# Antibody Fv variants against a Lactobacillales phosphoenolpyruvate--glycerone phosphotransferase

The binder, an antibody Fv, covered a largely helical surface of phosphoenolpyruvate--glycerone phosphotransferase from Lactobacillales. The helices presented hydrophobic side chains among polar and acidic ones, and an adjoining loop offered backbone groups for hydrogen bonding. Nothing was measured in a laboratory: every structure and every mutation's effect was a computed prediction.

Target sequence: MSNLLILVSHSPQITEGLKELLETMVPDDNNRFEVIAAGGTDDGEIGTSVNRILDPILANPDKEIFIFTDMGSAVLSAETALDFLDDDAKSHTHLVKGPLVEGAYVGAVQSTIDRTPEELLQAVKKQS

Starting design: VH: QVQLQESGPGLVKPSQTLSLTCSFSGFSLDERENSVGWIRQPSGKGLEWLAYIDWEGNTYYNPSLKSRLTISKDTSKNQVSLKITSVTAADTAVYFCARSRLNIIQYWGQGTLVTVSS VL: DIQMTQSTSSLSASVGDRVTITCRASQRIEHRVAWYQQKPGKAVKLLIYYMMQRQSGVPSRFSGSGSGTDYTLTISSLQQEDFATYFCQQVYSPPWTFGQGTKLEIK

Residues were numbered sequentially along each chain, not by an antibody convention. Each round mutated the incumbent, the best design so far, and mutations were carried forward only if the variant scored above it.

## The interface around target F84

Round 1 introduced heavy-chain R101T in CDR-H3, where the arginine had rested against target F84. The variant scored about level with the incumbent and was not kept. Threonine also packed against F84, suggesting that this contact needed neither a long side chain nor a positive charge.

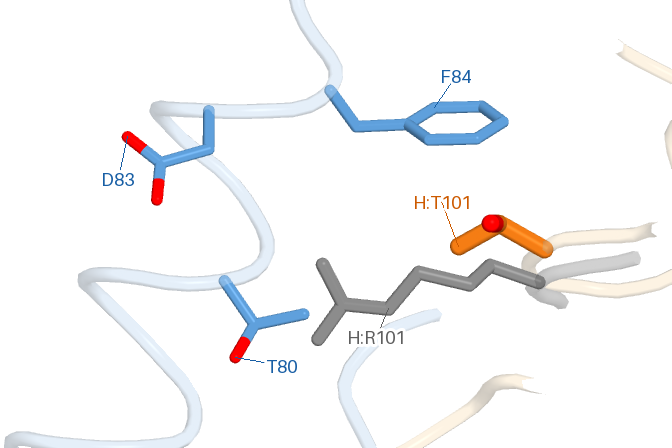
Heavy-chain R101T beside target T80, D83 and F84, with the old side chain in gray, the new one in orange and target residues in blue. Here and below, any dashes link polar atoms that lie close in one sampled model; the text follows the consensus of the predictions, so the two can differ.

Round 2 combined heavy-chain Q106F with light-chain Y49E. The CDR-H3 glutamine had only grazed target F84, whereas the framework tyrosine had packed against F84 and hydrogen-bonded to its backbone. The variant was predicted to bind far more weakly and could not be placed reliably on the target. Replacing an aromatic ring with a negative charge near target D86 was a plausible cause, but the added bulk at heavy-chain 106 could also have been responsible.

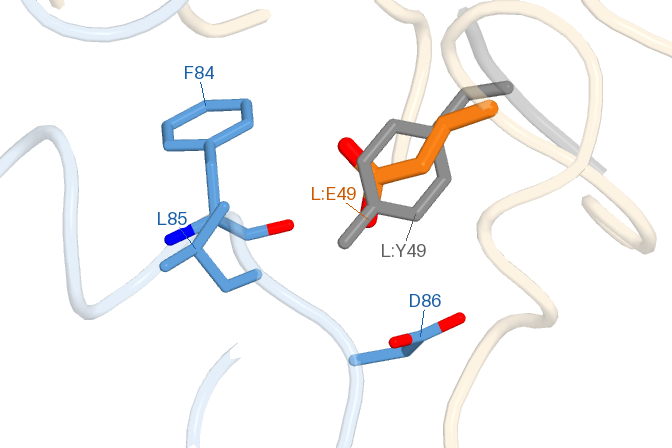
Light-chain Y49E, overlaid on the earlier design's pose, with target F84, L85 and D86.

## Heavy-chain CDR-H1 and the target helices

Round 3 paired heavy-chain R32L with heavy-chain R101M. R32, in CDR-H1, had hydrogen-bonded to target T48 and S77, while R101 had lain against target F84. The pair was predicted to stabilize the complex, and the variant became the incumbent. L32 gave up the hydrogen bonds and packed against target L76 and T80, while M101 kept the F84 contact. Leucine probably suited the nonpolar surface formed by L76 and the methyl group of T80, although this round alone could not separate the mutations.

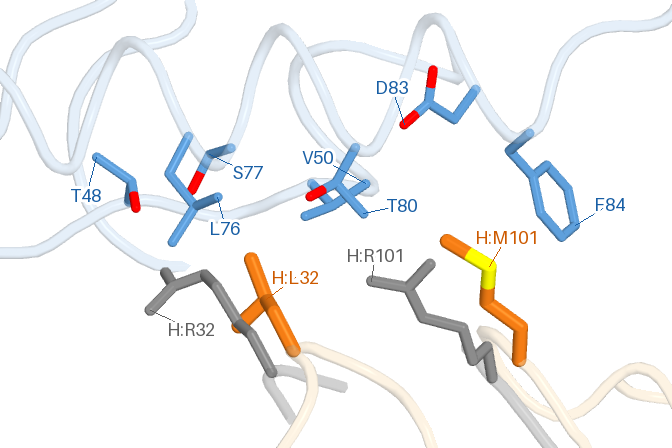
Heavy-chain R32L and R101M with target T48, V50, L76, S77, T80, D83 and F84.

Round 4 made heavy-chain E33L at the neighboring position, where glutamate had packed against target V50. The variant scored below the incumbent. Leucine still reached V50, and light-chain M52 gained a contact with target P61, but heavy-chain L32 lost target T80 and heavy-chain L102 lost V50. The branched side chain may have displaced nearby packing, which would explain why greater hydrophobicity did not help beside a valine.

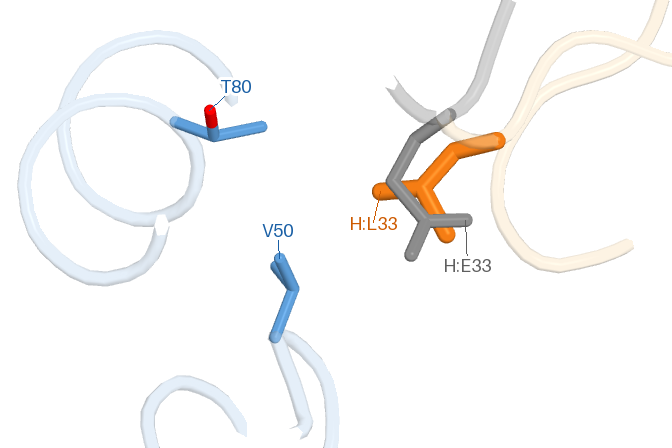
Heavy-chain E33L with target V50 and T80.

## The target surface from L76 to D86

Round 5 introduced light-chain Y49R and R54A. Y49 had engaged target F84 through packing and a hydrogen bond to its backbone, and R54, in CDR-L2, had used its own backbone to hydrogen-bond to target D86. The mutations were predicted to destabilize the complex severely, leaving no trustworthy binding arrangement. Because alanine retains the backbone groups, loss of the tyrosine seemed the likelier cause, though neither mutation was tested alone.

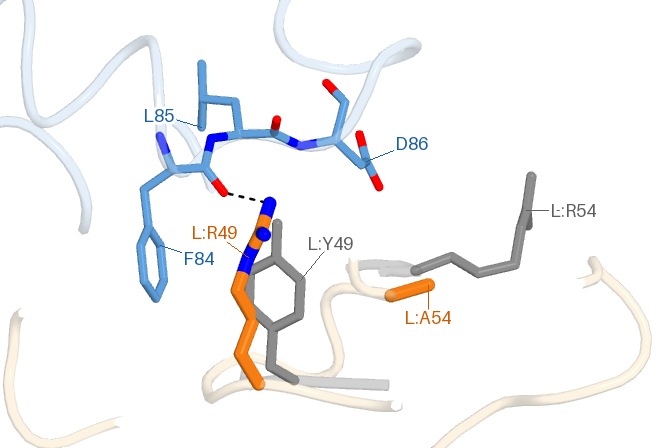
Light-chain Y49R and R54A with target F84, L85 and D86.

Round 6 combined heavy-chain L32V with light-chain Y49V, shortening both the leucine that lay against target L76 and T80 and the tyrosine that held target F84. This variant scored far below the incumbent, and its position on the target was uncertain. Valine has less reach than either residue and no hydroxyl, so both sites may have lost contact.

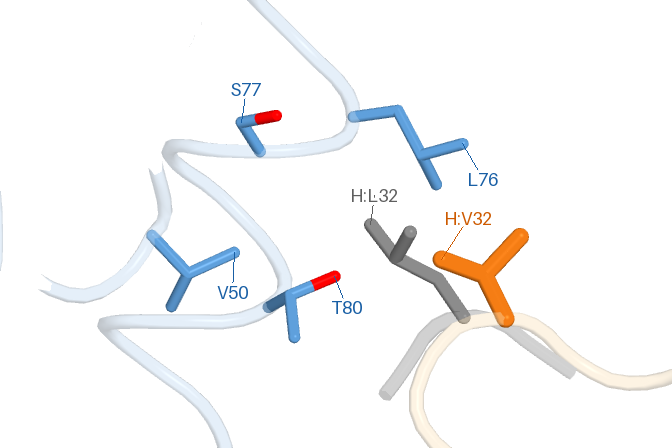
Heavy-chain L32V, superimposed on the earlier design's pose, with target V50, L76, S77 and T80.

Round 7 tested heavy-chain Q106W alone, replacing the glutamine that just brushed target F84. Predicted binding was far weaker, and no dependable model of the complex emerged. A position that contributed little direct contact may still have lacked room for a large ring. The result also cautioned against attributing round 2 entirely to light-chain Y49E, since that variant had an aromatic residue here too.

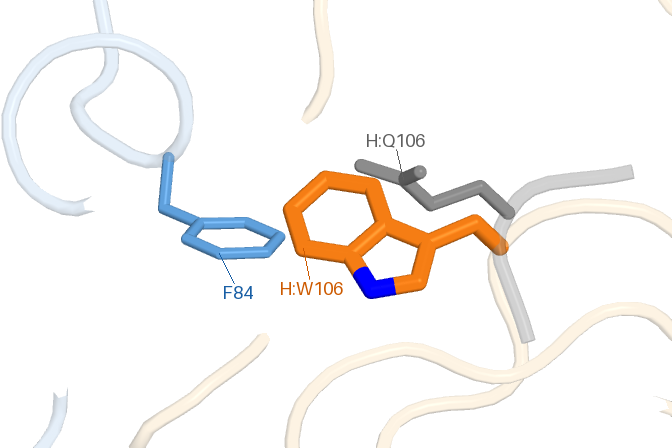
Heavy-chain Q106W beside target F84.

Round 8 made heavy-chain L32V by itself, at the contact with target L76 and T80. It was predicted to bind more weakly than the incumbent. Valine only skimmed those residues, and light-chain Y50 lost its packing against target L54. Leucine's extra length appeared necessary for close contact with this helix. The loss was smaller than in round 6, implying that light-chain Y49V had carried a cost of its own.

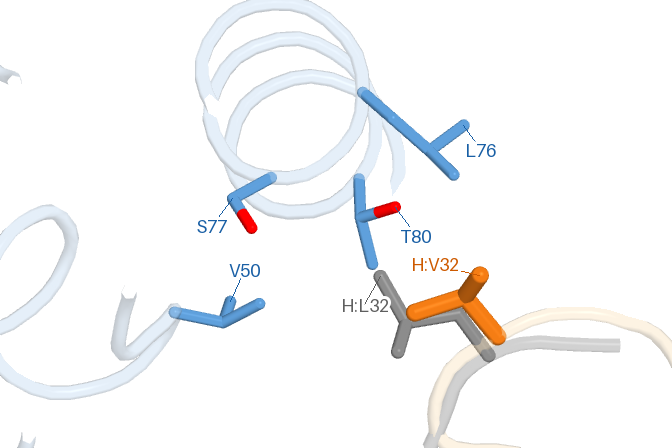
Heavy-chain L32V with target V50, L76, S77 and T80.

## Light-chain contacts around target D55

Round 9 combined light-chain R32Q and Y50L. R32, in CDR-L1, had formed a salt bridge with target D55, and Y50, in CDR-L2, had packed against target L54, L58 and F84. The variant scored far below the incumbent and gave no reliable binding geometry. Glutamine lacks the charge for a salt bridge and leucine lacks a broad aromatic face, so either change could have accounted for the result.

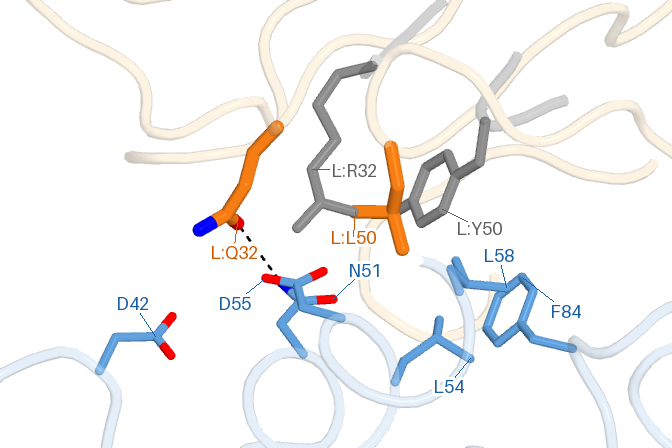
Light-chain R32Q and Y50L with target D42, N51, L54, D55, L58 and F84.

## CDR-H3 and positions behind the contact surface

Round 10 restored the starting arginine through heavy-chain M101R, where methionine had packed against target F84. Predicted binding was essentially unchanged, so the incumbent kept M101. Arginine made only glancing contact with target T80 and F84. Together with round 1, this indicated a tolerant position and pointed to heavy-chain R32L as the main source of the gain in round 3.

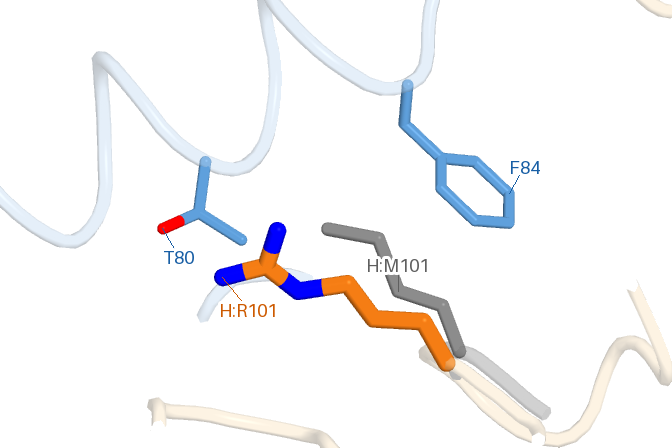
Heavy-chain M101R with target T80 and F84.

Round 11 introduced heavy-chain S35A in CDR-H1 and light-chain W96Y in CDR-L3. Neither original residue had made a consistent contact with the target. The variant was predicted to bind more tightly, and both mutations were carried forward. The new residues also lacked steady target contacts, but light-chain Y49 gained a hydrogen bond to the backbone of target D86, and light-chain Y50 gained one to target N51 while losing its packing against L54. The smaller side chains may have adjusted how the binding loops sat, though the effect could not be assigned to either mutation.

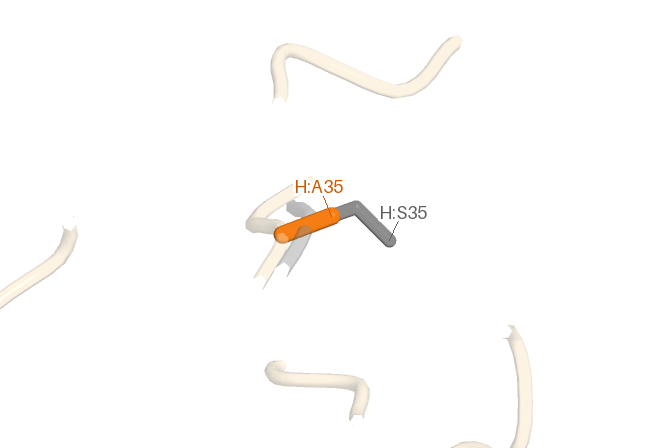
Heavy-chain S35A, with no target residue near enough to be drawn.

## The light-chain tyrosines

Round 12 made light-chain Y50W, enlarging a residue that had hydrogen-bonded to target N51 and packed against L58 and F84. The mutation was predicted to destabilize the complex greatly. Tryptophan contacted target L54, L58 and F84 but did not hydrogen-bond to N51. Wider hydrophobic coverage apparently failed to compensate for the missing hydroxyl or for a poorer fit of the larger ring.

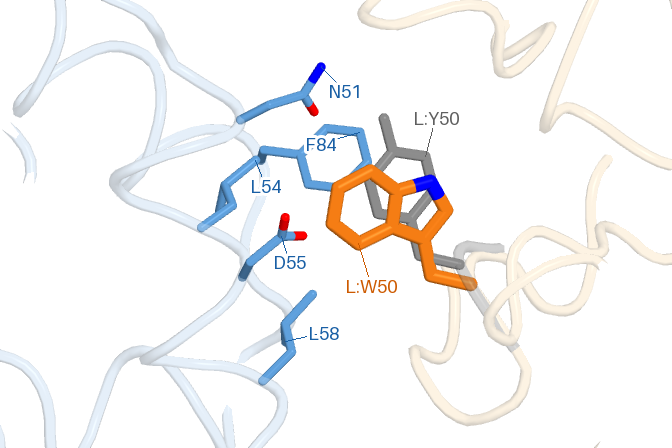
Light-chain Y50W with target N51, L54, D55, L58 and F84.

Round 13 paired light-chain H31R with light-chain Y49F. H31, in CDR-L1, had lightly touched target D55, while Y49 had packed against target F84 and hydrogen-bonded to the backbones of F84 and D86. The variant scored far below the incumbent. Phenylalanine preserved the packing but lost the hydrogen bonds, R31 grazed target L58 and A59, and light-chain Y50 regained target L54. This suggested that the Y49 hydroxyl mattered as well as the ring, although a penalty from H31R could not be excluded.

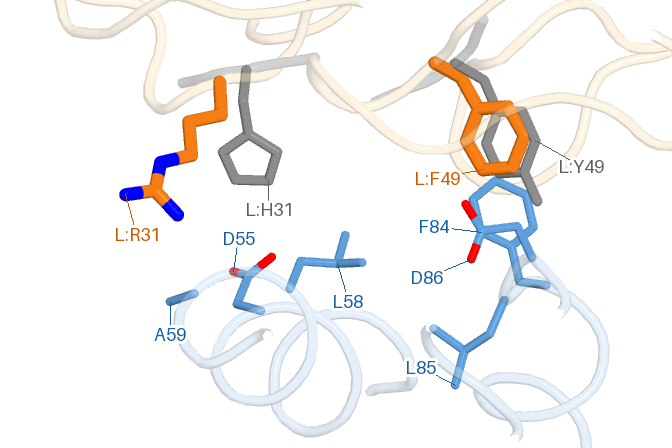
Light-chain H31R and Y49F with target D55, L58, A59, F84, L85 and D86.

Round 14 combined heavy-chain L32Q with light-chain Y49R, replacing the leucine against target L76 and T80 and the tyrosine bonded to the backbone at target F84 and D86. The variant was predicted to bind far more weakly, and its contacts could not be determined with confidence. Both mutations put more polar, flexible side chains against nonpolar surfaces, which probably disfavored packing, but their separate effects were unresolved.

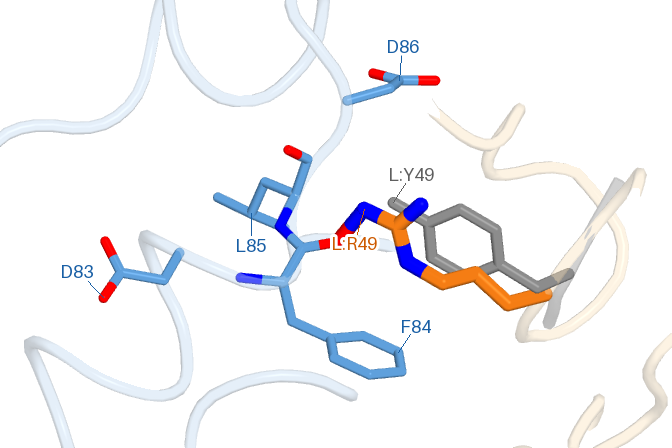
Light-chain Y49R with target D83, F84, L85 and D86.

## Heavy-chain aliphatic contacts and the light-chain salt bridge

Round 15 introduced heavy-chain L32I and light-chain R32F. The leucine had lain against target L76 and T80, and the arginine had paired with target D55. The variant scored far below the incumbent, with no well-defined placement on the target. As in round 9, a large loss accompanied removal of the positive charge facing D55, consistent with an important salt bridge. However, isoleucine branches near the backbone as valine does, and it may also have fitted poorly.

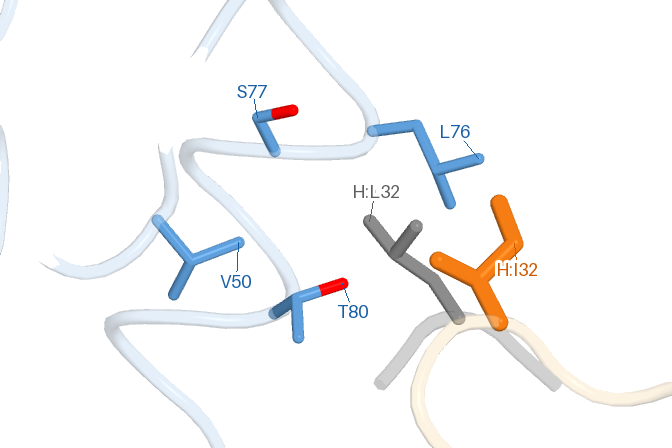
Heavy-chain L32I, overlaid on the earlier design's pose, with target V50, L76, S77 and T80.

Round 16 made heavy-chain L32W and L102G. L32 had contacted target L76 and T80, while L102, in CDR-H3, had spanned target V50 and F84. The pair was predicted to destabilize the complex severely, and no credible binding mode was obtained. Tryptophan may have crowded the helix, while glycine removed a bridging side chain and may have loosened the loop.

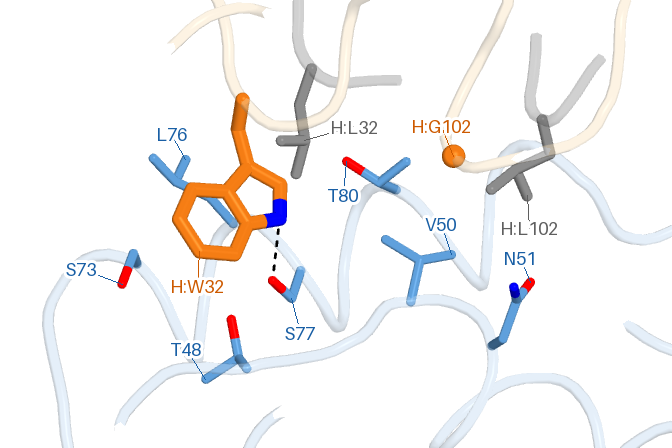
Heavy-chain L32W and L102G with target T48, V50, N51, S73, L76, S77 and T80.

Round 17 made heavy-chain I104V, shortening by one carbon a CDR-H3 side chain that had packed against target F84. The variant was predicted to bind more tightly and became the incumbent. Valine kept the F84 contact, so its contacts did not explain the gain. A smaller side chain may have eased crowding around the ring.

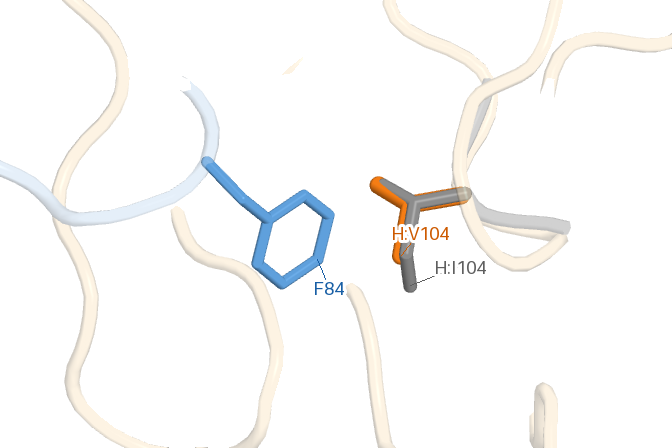
Heavy-chain I104V beside target F84.

## The whole interface

The round 17 variant was the best overall and scored far above the starting design. It carried heavy-chain R32L, S35A, R101M and I104V, together with light-chain W96Y.

Final design: VH: QVQLQESGPGLVKPSQTLSLTCSFSGFSLDELENAVGWIRQPSGKGLEWLAYIDWEGNTYYNPSLKSRLTISKDTSKNQVSLKITSVTAADTAVYFCARSMLNVIQYWGQGTLVTVSS VL: DIQMTQSTSSLSASVGDRVTITCRASQRIEHRVAWYQQKPGKAVKLLIYYMMQRQSGVPSRFSGSGSGTDYTLTISSLQQEDFATYFCQQVYSPPYTFGQGTKLEIK

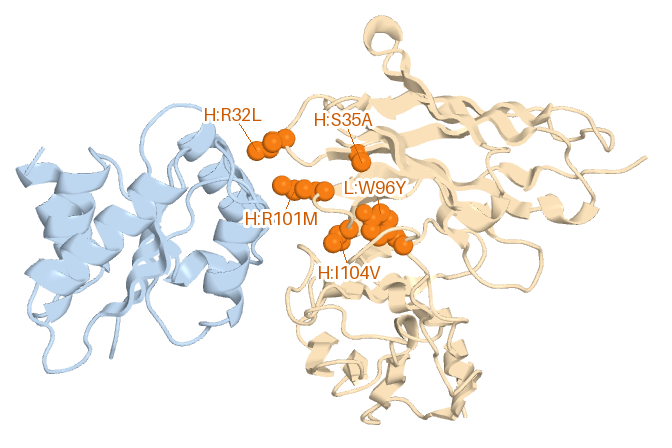
The final complex, with the target in pale blue, the binder in pale orange and side chains that differ from the start as orange spheres.

The predictions favored a binder that surrounded target F84 with nonpolar and aromatic side chains from both chains. On the heavy chain, L102 bridged F84 and target V50, valine was preferred to isoleucine at 104, and position 101 tolerated arginine, threonine or methionine. Heavy-chain 32 did best with leucine, long enough to reach target L76 and T80, while glutamate was preferred to leucine at 33. Away from direct contact, heavy-chain A35 and light-chain Y96 were favored as a pair.

On the light chain, the favored design combined packing with polar bonds. Y49 hydrogen-bonded to the backbone of target F84, Y50 bonded to target N51 while covering L58 and F84, and R32 supplied a positive charge opposite target D55. Light-chain Q53, which was never varied, and the backbone of R54 held target D86.

The predictions argued against tryptophan at heavy-chain 106 or light-chain 50, and against valine at heavy-chain 32. They also disfavored every variant that replaced light-chain Y49, light-chain R32 or heavy-chain L102, although that evidence came only from paired mutations. Overall, they favored closely fitting aliphatic side chains beside intact tyrosines and a salt bridge over added hydrophobic bulk.